# Designing a minibinder against halocyanin

The target is halocyanin: MYSTDRRTFFRAAGAAALAASLAGCAGNGNDGEDDYVDEEPDYGGYLDDVPNYDRTVDATDQGEVRIDVGAGDGLQFEPPAVQISTGTRVVWEWTGEGGDHNVVEEDGAFESETTAAAGHEFSHTFEETGTYLYVCTPHEAVGMKGAVTVV

The starting binder is: SFEELYKNFEEYWEYERKKKLKRGLTEEEVEKAKESQEKFLREEPEIFEKYFKKNLERFRKEQ

The two are predicted to dock like this:
Amino acid sequence: MYSTDRRTFFRAAGAAALAASLAGCAGNGNDGEDDYVDEEPDYGGYLDDVPNYDRTVDATDQGEVRIDVGAGDGLQFEPPAVQISTGTRVVWEWTGEGGDHNVVEEDGAFESETTAAAGHEFSHTFEETGTYLYVCTPHEAVGMKGAVTVV
Amino acid sequence: SFEELYKNFEEYWEYERKKKLKRGLTEEEVEKAKESQEKFLREEPEIFEKYFKKNLERFRKEQ
Repeated sequence: MYSTDRRTFFRAAGAAALAASLAGCAGNGNDGEDDYVDEEPDYGGYLDDVPNYDRTVDATDQGEVRIDVGAGDGLQFEPPAVQISTGTRVVWEWTGEGGDHNVVEEDGAFESETTAAAGHEFSHTFEETGTYLYVCTPHEAVGMKGAVTVV
Repeated sequence: SFEELYKNFEEYWEYERKKKLKRGLTEEEVEKAKESQEKFLREEPEIFEKYFKKNLERFRKEQ
């Protein structure tokens, strides 16, 4: 049986819902992600102490994803976990809250400047599949961490 | 107390330090990361303690 809508194949599990979400949410900017992965990537317990982690955002249909540095009480990355496609540019933007922050990938794939400056941006374009775990080094003990899964 | 919080942080950090060295970070990189967190702990101990509980629980399960 062939599909009646080829666009729904890329978003097959929720074609109508994904289309409505994409038109409403994705087209309005980088906040309020409403699509989540069906099955959480294995983060090896890395995000267990991250207060704002519940589910991984599915951003695989986006060319650019934005993450706030200093969300919540100023000690969070928001969203803390995202799944993207290869070639996606991720932009971390500092809110100016919580003091000095950085974005440091645990295996050295990327590292930002350490700053408290509101509006500072750091970006990385992910070309290789895998799971990238990162941390704000001054706030690691309090769970300021995140993850990017590239599929 | 602050002293107890700091002792718990030091025990937690020794666990994380070993993991980081095994992954290839230098002693200098690990010490710099520790010092930045100690600064946060001294300046905002109540906020530090509020959020540190998950890491302390995780560390104690690993013991």

Every structure and every change in binding described here comes from computation, not measurement.

## Helix 1 and the target's Glu106 and Ala141

How does p.Arg23Leu rate as a change to the binder? Harmful, most likely, so the starting sequence remains the working design. Arg23 in helix 1 lies against the target's Glu106 and forms a salt bridge with it. Leucine has no charge to offer this acidic loop and finds no lasting contact.

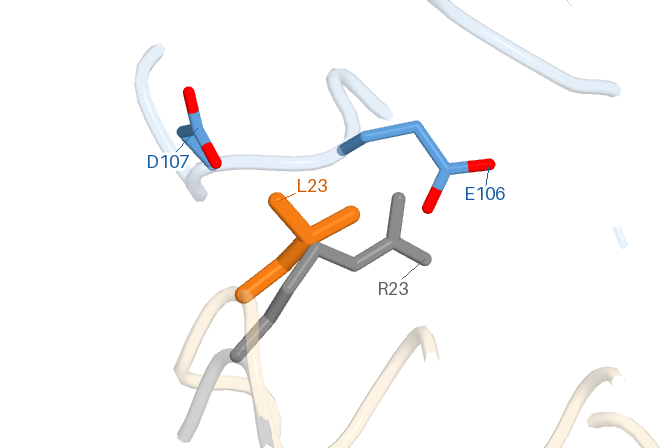
The p.Arg23Leu site with target Glu106 and Asp107, showing the old side chain in gray, the new one in orange and target residues in blue. The close-ups each come from a single predicted structure, whose polar contacts are dashed; a bond that most other predictions lack is treated as absent in the text.

Does p.Phe9Asp enhance binding? No, predicted binding falls sharply, and the mutation is dropped. Phe9 in helix 1 rests on the target's Ala141, whereas the aspartate variant cannot be placed reliably on the target. A short, charged side chain probably suits this nonpolar contact poorly.

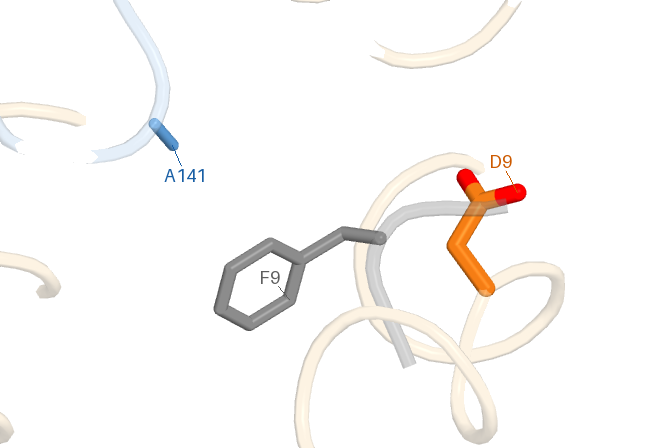
The p.Phe9Asp site with target Ala141.

## The target's loop from Thr137 to Val142

Is p.Phe48Ile a favourable change? No, it is predicted to be strongly unfavourable. Phe48 in helix 3 covers the target's Ala141 and Val142, and with isoleucine no convincing complex emerges. Hydrophobicity alone seems insufficient without the ring's size and shape, and phenylalanine stays.

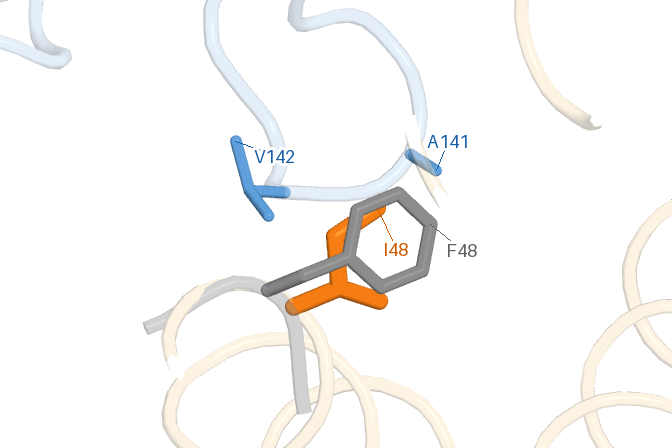
The p.Phe48Ile site with target Ala141 and Val142.

Would p.Phe40Gln mature affinity? No, it severely erodes predicted affinity and is discarded. Phe40 in helix 2 touches the target's Leu75, His139 and Val142. Glutamine keeps only His139, adding a hydrogen bond to it, while the binder's Ile47 meets target Leu75. These gains apparently cannot replace the ring's broad nonpolar surface.

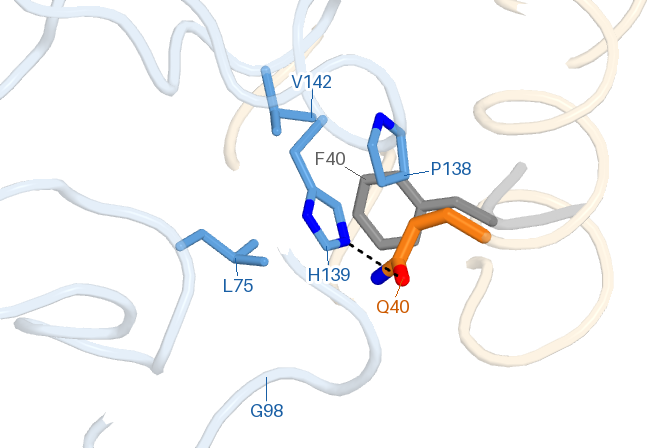
The p.Phe40Gln site with target Leu75, Gly98, Pro138, His139 and Val142.

What does p.Tyr12Trp do to affinity? It raises predicted affinity, and the variant becomes the working design. Tyr12 in helix 1 contacts the target's Ala141, while tryptophan reaches Glu140 as well, so the larger ring plausibly covers the loop better. Elsewhere, target Asp48 gains a contact with the binder's Arg58 and a like-charged neighbour in the binder's Glu62.

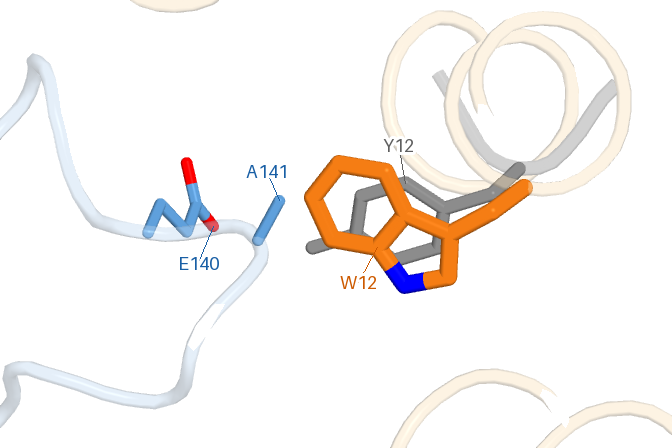
The p.Tyr12Trp site with target Glu140 and Ala141.

How do p.Gln37Asn and p.Asn55Ser rate together? Beneficial, by prediction, and both are carried forward. Gln37 in helix 2 touches the target's Pro138 and hydrogen-bonds to the backbone of its Ala141. The shorter asparagine also bonds to the backbone of target Thr137 and Glu140. In helix 3, Ser55 keeps its predecessor's bond to the Ala141 backbone but gives up packing against target Asp49, while the binder's Lys54 settles onto target Asp49, Val50 and Pro51. This trial alone cannot divide the credit.

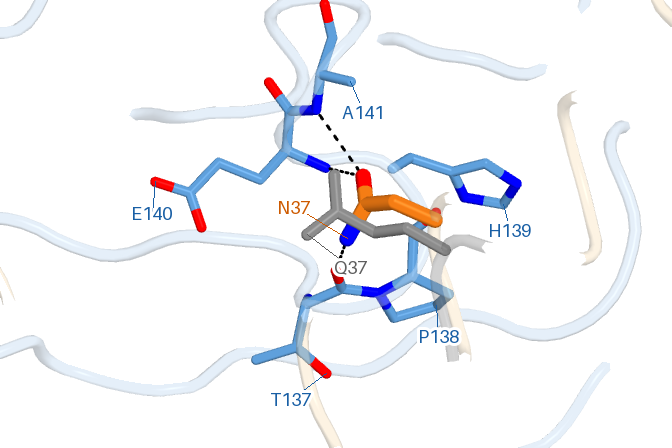
The p.Gln37Asn site with target Thr137 through Ala141.

Does combining p.Asn37Leu with p.Ser55Leu enhance binding? No, it greatly reduces predicted binding, and neither is kept. Both original side chains hydrogen-bond to the target's backbone, which a leucine side chain cannot do, and the variant has no dependable bound arrangement. Lost bonds or crowding at either site could be responsible.

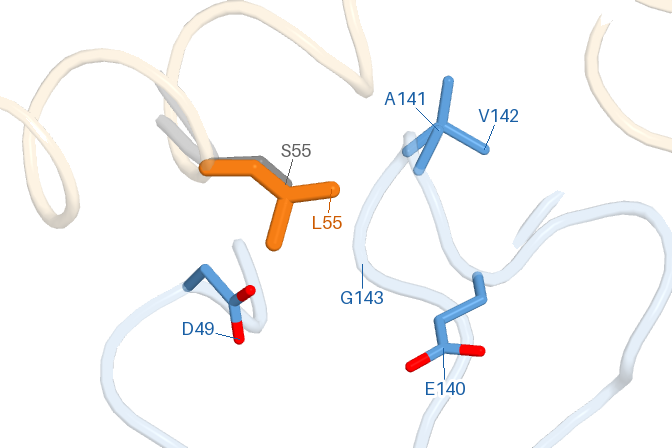
The p.Ser55Leu site, overlaid on the earlier design's pose, with target Asp49 and Glu140 through Gly143.

Is the reversal p.Asn37Gln favourable? It is predicted to be neutral, so Asn37 stays. Glutamine retains the contact with target Pro138 but bonds to the backbone only at Ala141, and salt bridges from helix 1 rearrange. Since glutamine does about as well here, the earlier paired gain may owe more to the binder's Ser55.

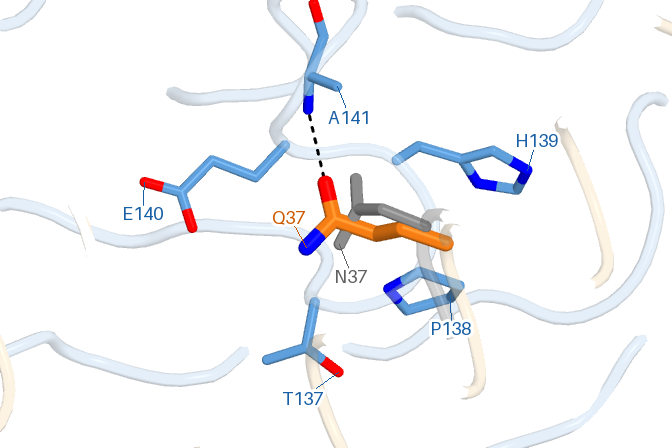
The p.Asn37Gln site with target Thr137 through Ala141.

Would p.Ala33Ile count as affinity-maturing? Yes, computed affinity improves, and the mutation joins the working design. Ala33 in helix 2 makes no consistent target contact, whereas isoleucine reaches the target's Thr137, probably extending the packed surface. Nearby, the binder's Arg23 gains packing against target Glu106. In helix 3, Tyr51 gains target Pro51 and Lys54 loses target Val50.

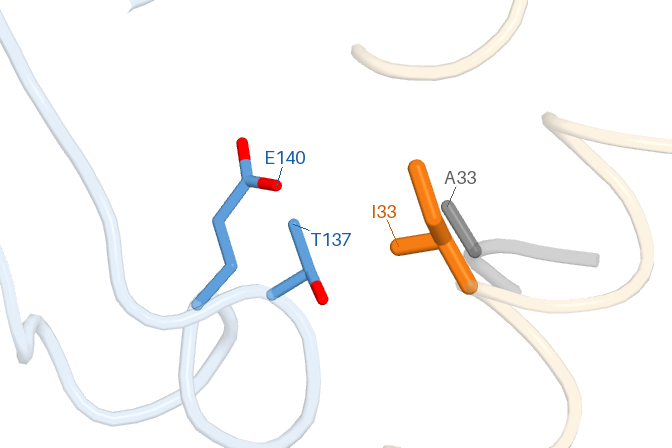
The p.Ala33Ile site with target Thr137 and Glu140.

## Helix 3 and the target's Asp48 and Asp49

What does p.Arg58Lys do to affinity? It leaves predicted affinity about unchanged, and arginine stays. The binder's Arg58 forms a salt bridge with target Asp49 and a hydrogen bond to the backbone of target Gly45. Lysine loses both but still lies against the target's Asp48 and Asp49, suggesting that those particular bonds add little.

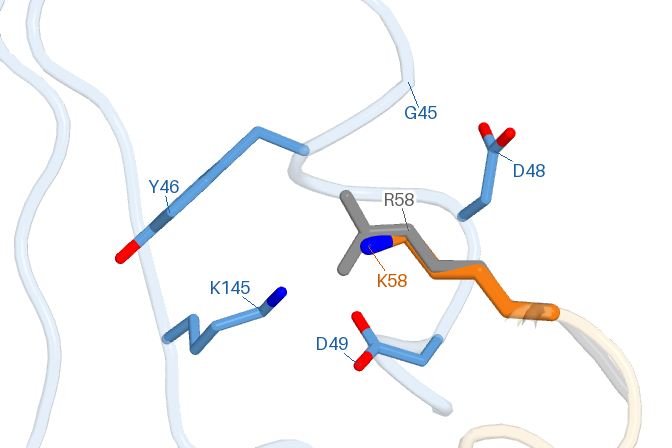
The p.Arg58Lys site with target Gly45, Tyr46, Asp48, Asp49 and Lys145.

How does p.Lys61Arg rate? Neutral, most likely, and it is not adopted. Lys61, near the binder's end, has no regular partner on the target, while arginine forms a salt bridge with target Asp48. A charge pair at the rim may gain little because water competes for both partners.

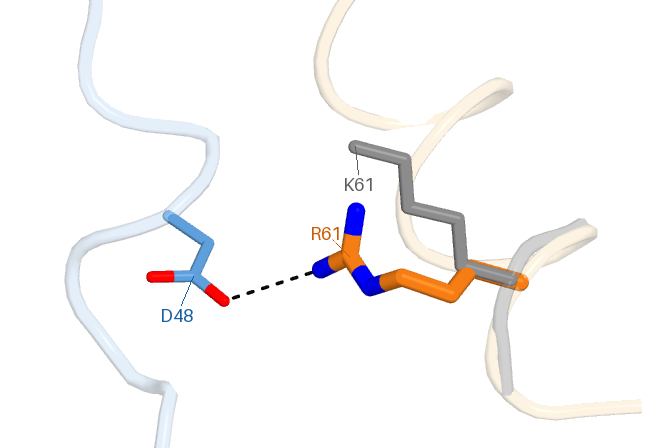
The p.Lys61Arg site with target Asp48.

## Helix 2 and neighbouring parts of the binder

Does pairing p.Ser36Gly with p.Ile47Leu enhance binding? No, modelled binding is essentially unaltered, and the working design stands. Ser36 in helix 2 rests on the target's Pro138, which glycine only grazes. In helix 3, Ile47 just brushes the target's Leu75, while leucine fits against both Leu75 and Asp73. The effects could cancel, or both could be small.

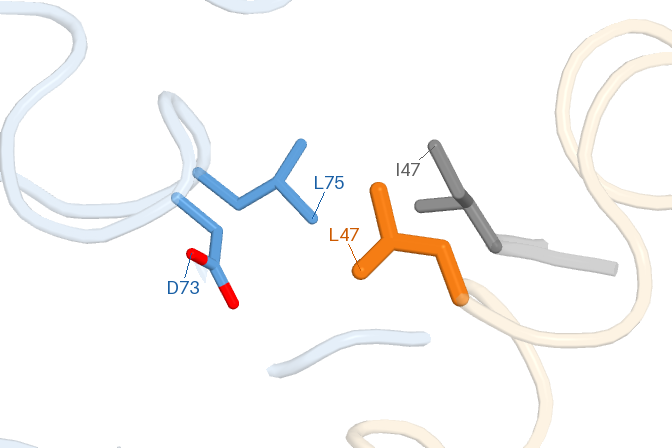
The p.Ile47Leu site with target Asp73 and Leu75.

Is p.Ser36Gly favourable on its own? It is predicted to be neither favourable nor harmful, and serine stays. The contact with target Pro138 again fades at no clear cost, which suggests that both mutations in the previous trial have little effect.

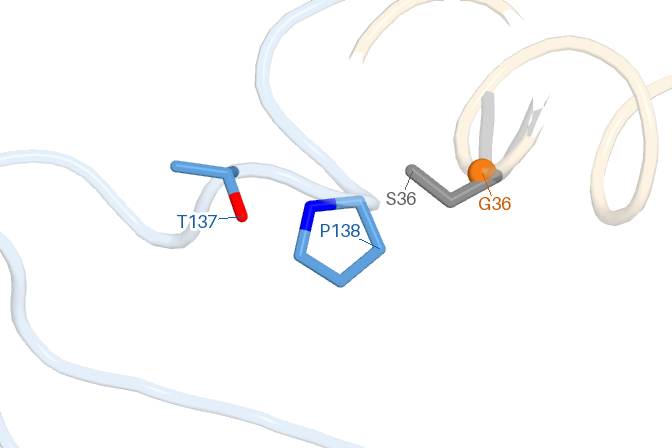
The p.Ser36Gly site with target Thr137 and Pro138.

Would p.Asn37Val mature affinity? No, predicted affinity drops steeply, and the mutation is rejected. Valine still touches the target's Pro138 but loses asparagine's hydrogen bonds to the backbone of target Thr137, Glu140 and Ala141. Given that glutamine is tolerated, this position appears to need a side chain that can bond to the loop's backbone.

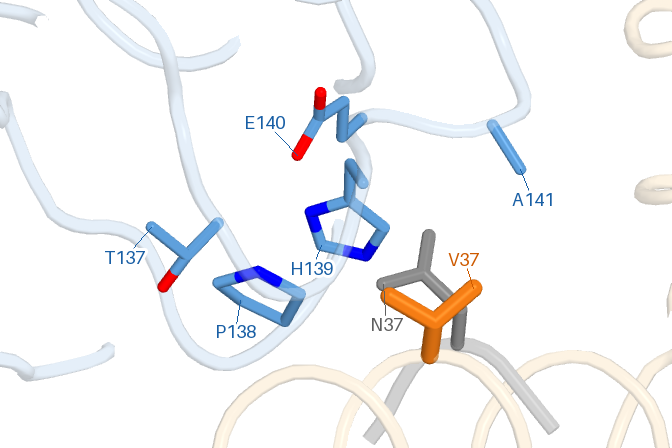
The p.Asn37Val site with target Thr137 through Ala141.

What do p.Asn37Phe and p.Lys50Asp together do to affinity? They lower predicted affinity greatly, and neither is retained. Phenylalanine replaces the backbone-bonding amide with a bulky ring, and aspartate puts a negative charge where Lys50 in helix 3 pairs with the target's Asp73. The variant yields no trustworthy model of the complex, and either change could account for that.

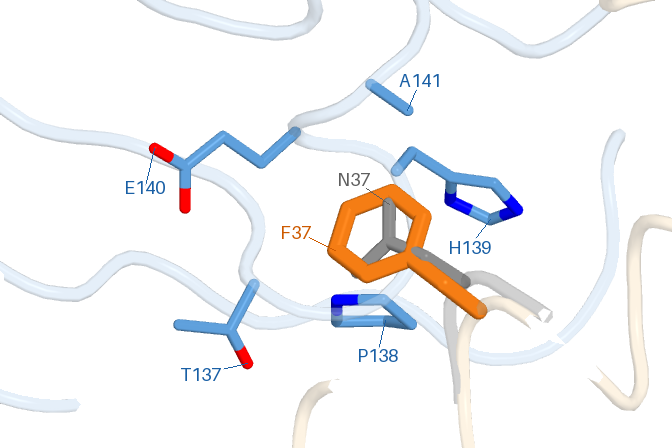
The p.Asn37Phe site, overlaid on the earlier design's pose, with target Thr137 through Ala141.

How do p.Thr26Ser and p.Arg58Lys rate together? Neutral, most likely, so the working design is unchanged. Position 26, in a binder loop, has no stable target contact with either residue. Lys58 again keeps the packing against target Asp48 and Asp49 without arginine's bonds, and the binder's Arg23 loses its packing against target Glu106.

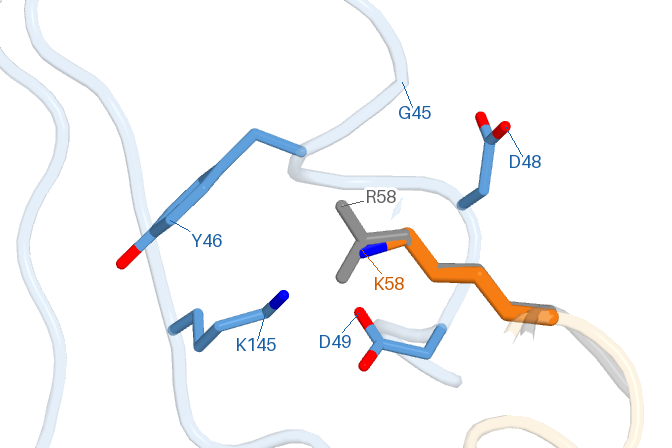
The p.Arg58Lys site with target Gly45, Tyr46, Asp48, Asp49 and Lys145.

## The whole interface

The best design carries p.Tyr12Trp, p.Ala33Ile, p.Gln37Asn and p.Asn55Ser, and it is predicted to bind far better than the starting binder.

Its sequence is: SFEELYKNFEEWWEYERKKKLKRGLTEEEVEKIKESNEKFLREEPEIFEKYFKKSLERFRKEQ

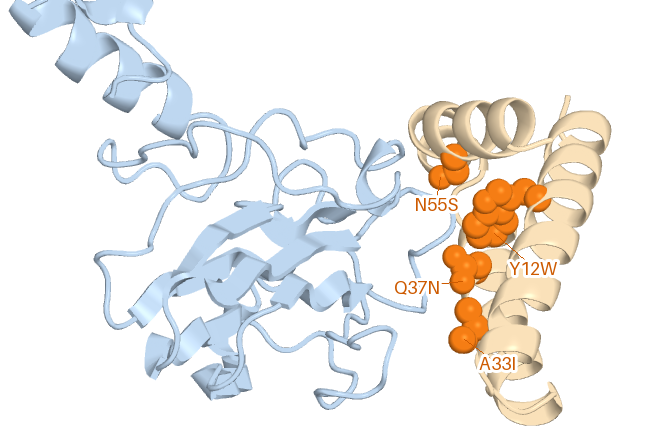
The final complex, with the target in pale blue, the binder in pale orange and side chains that differ from the start as orange spheres.

The predictions favour a binder that surrounds the target's loop from Thr137 to Val142 with aromatic rings and hydrogen-bonds to its backbone. On the binder, that means phenylalanine at 40 and 48, tryptophan at 12 and isoleucine at 33, together with an amide at 37 and a small polar residue such as serine at 55. Phe9 is also worth keeping, although it is not among the final design's steady contacts.

Around this centre, the binder's positive side chains meet acidic target residues. Arginine is favoured over leucine at 23, while arginine and lysine do about equally well at 58 and 61. The changes to avoid, according to the predictions, are replacing the phenylalanines at 9, 40 or 48 with smaller or polar residues and putting a nonpolar side chain at 37, where the target's backbone offers hydrogen bonds.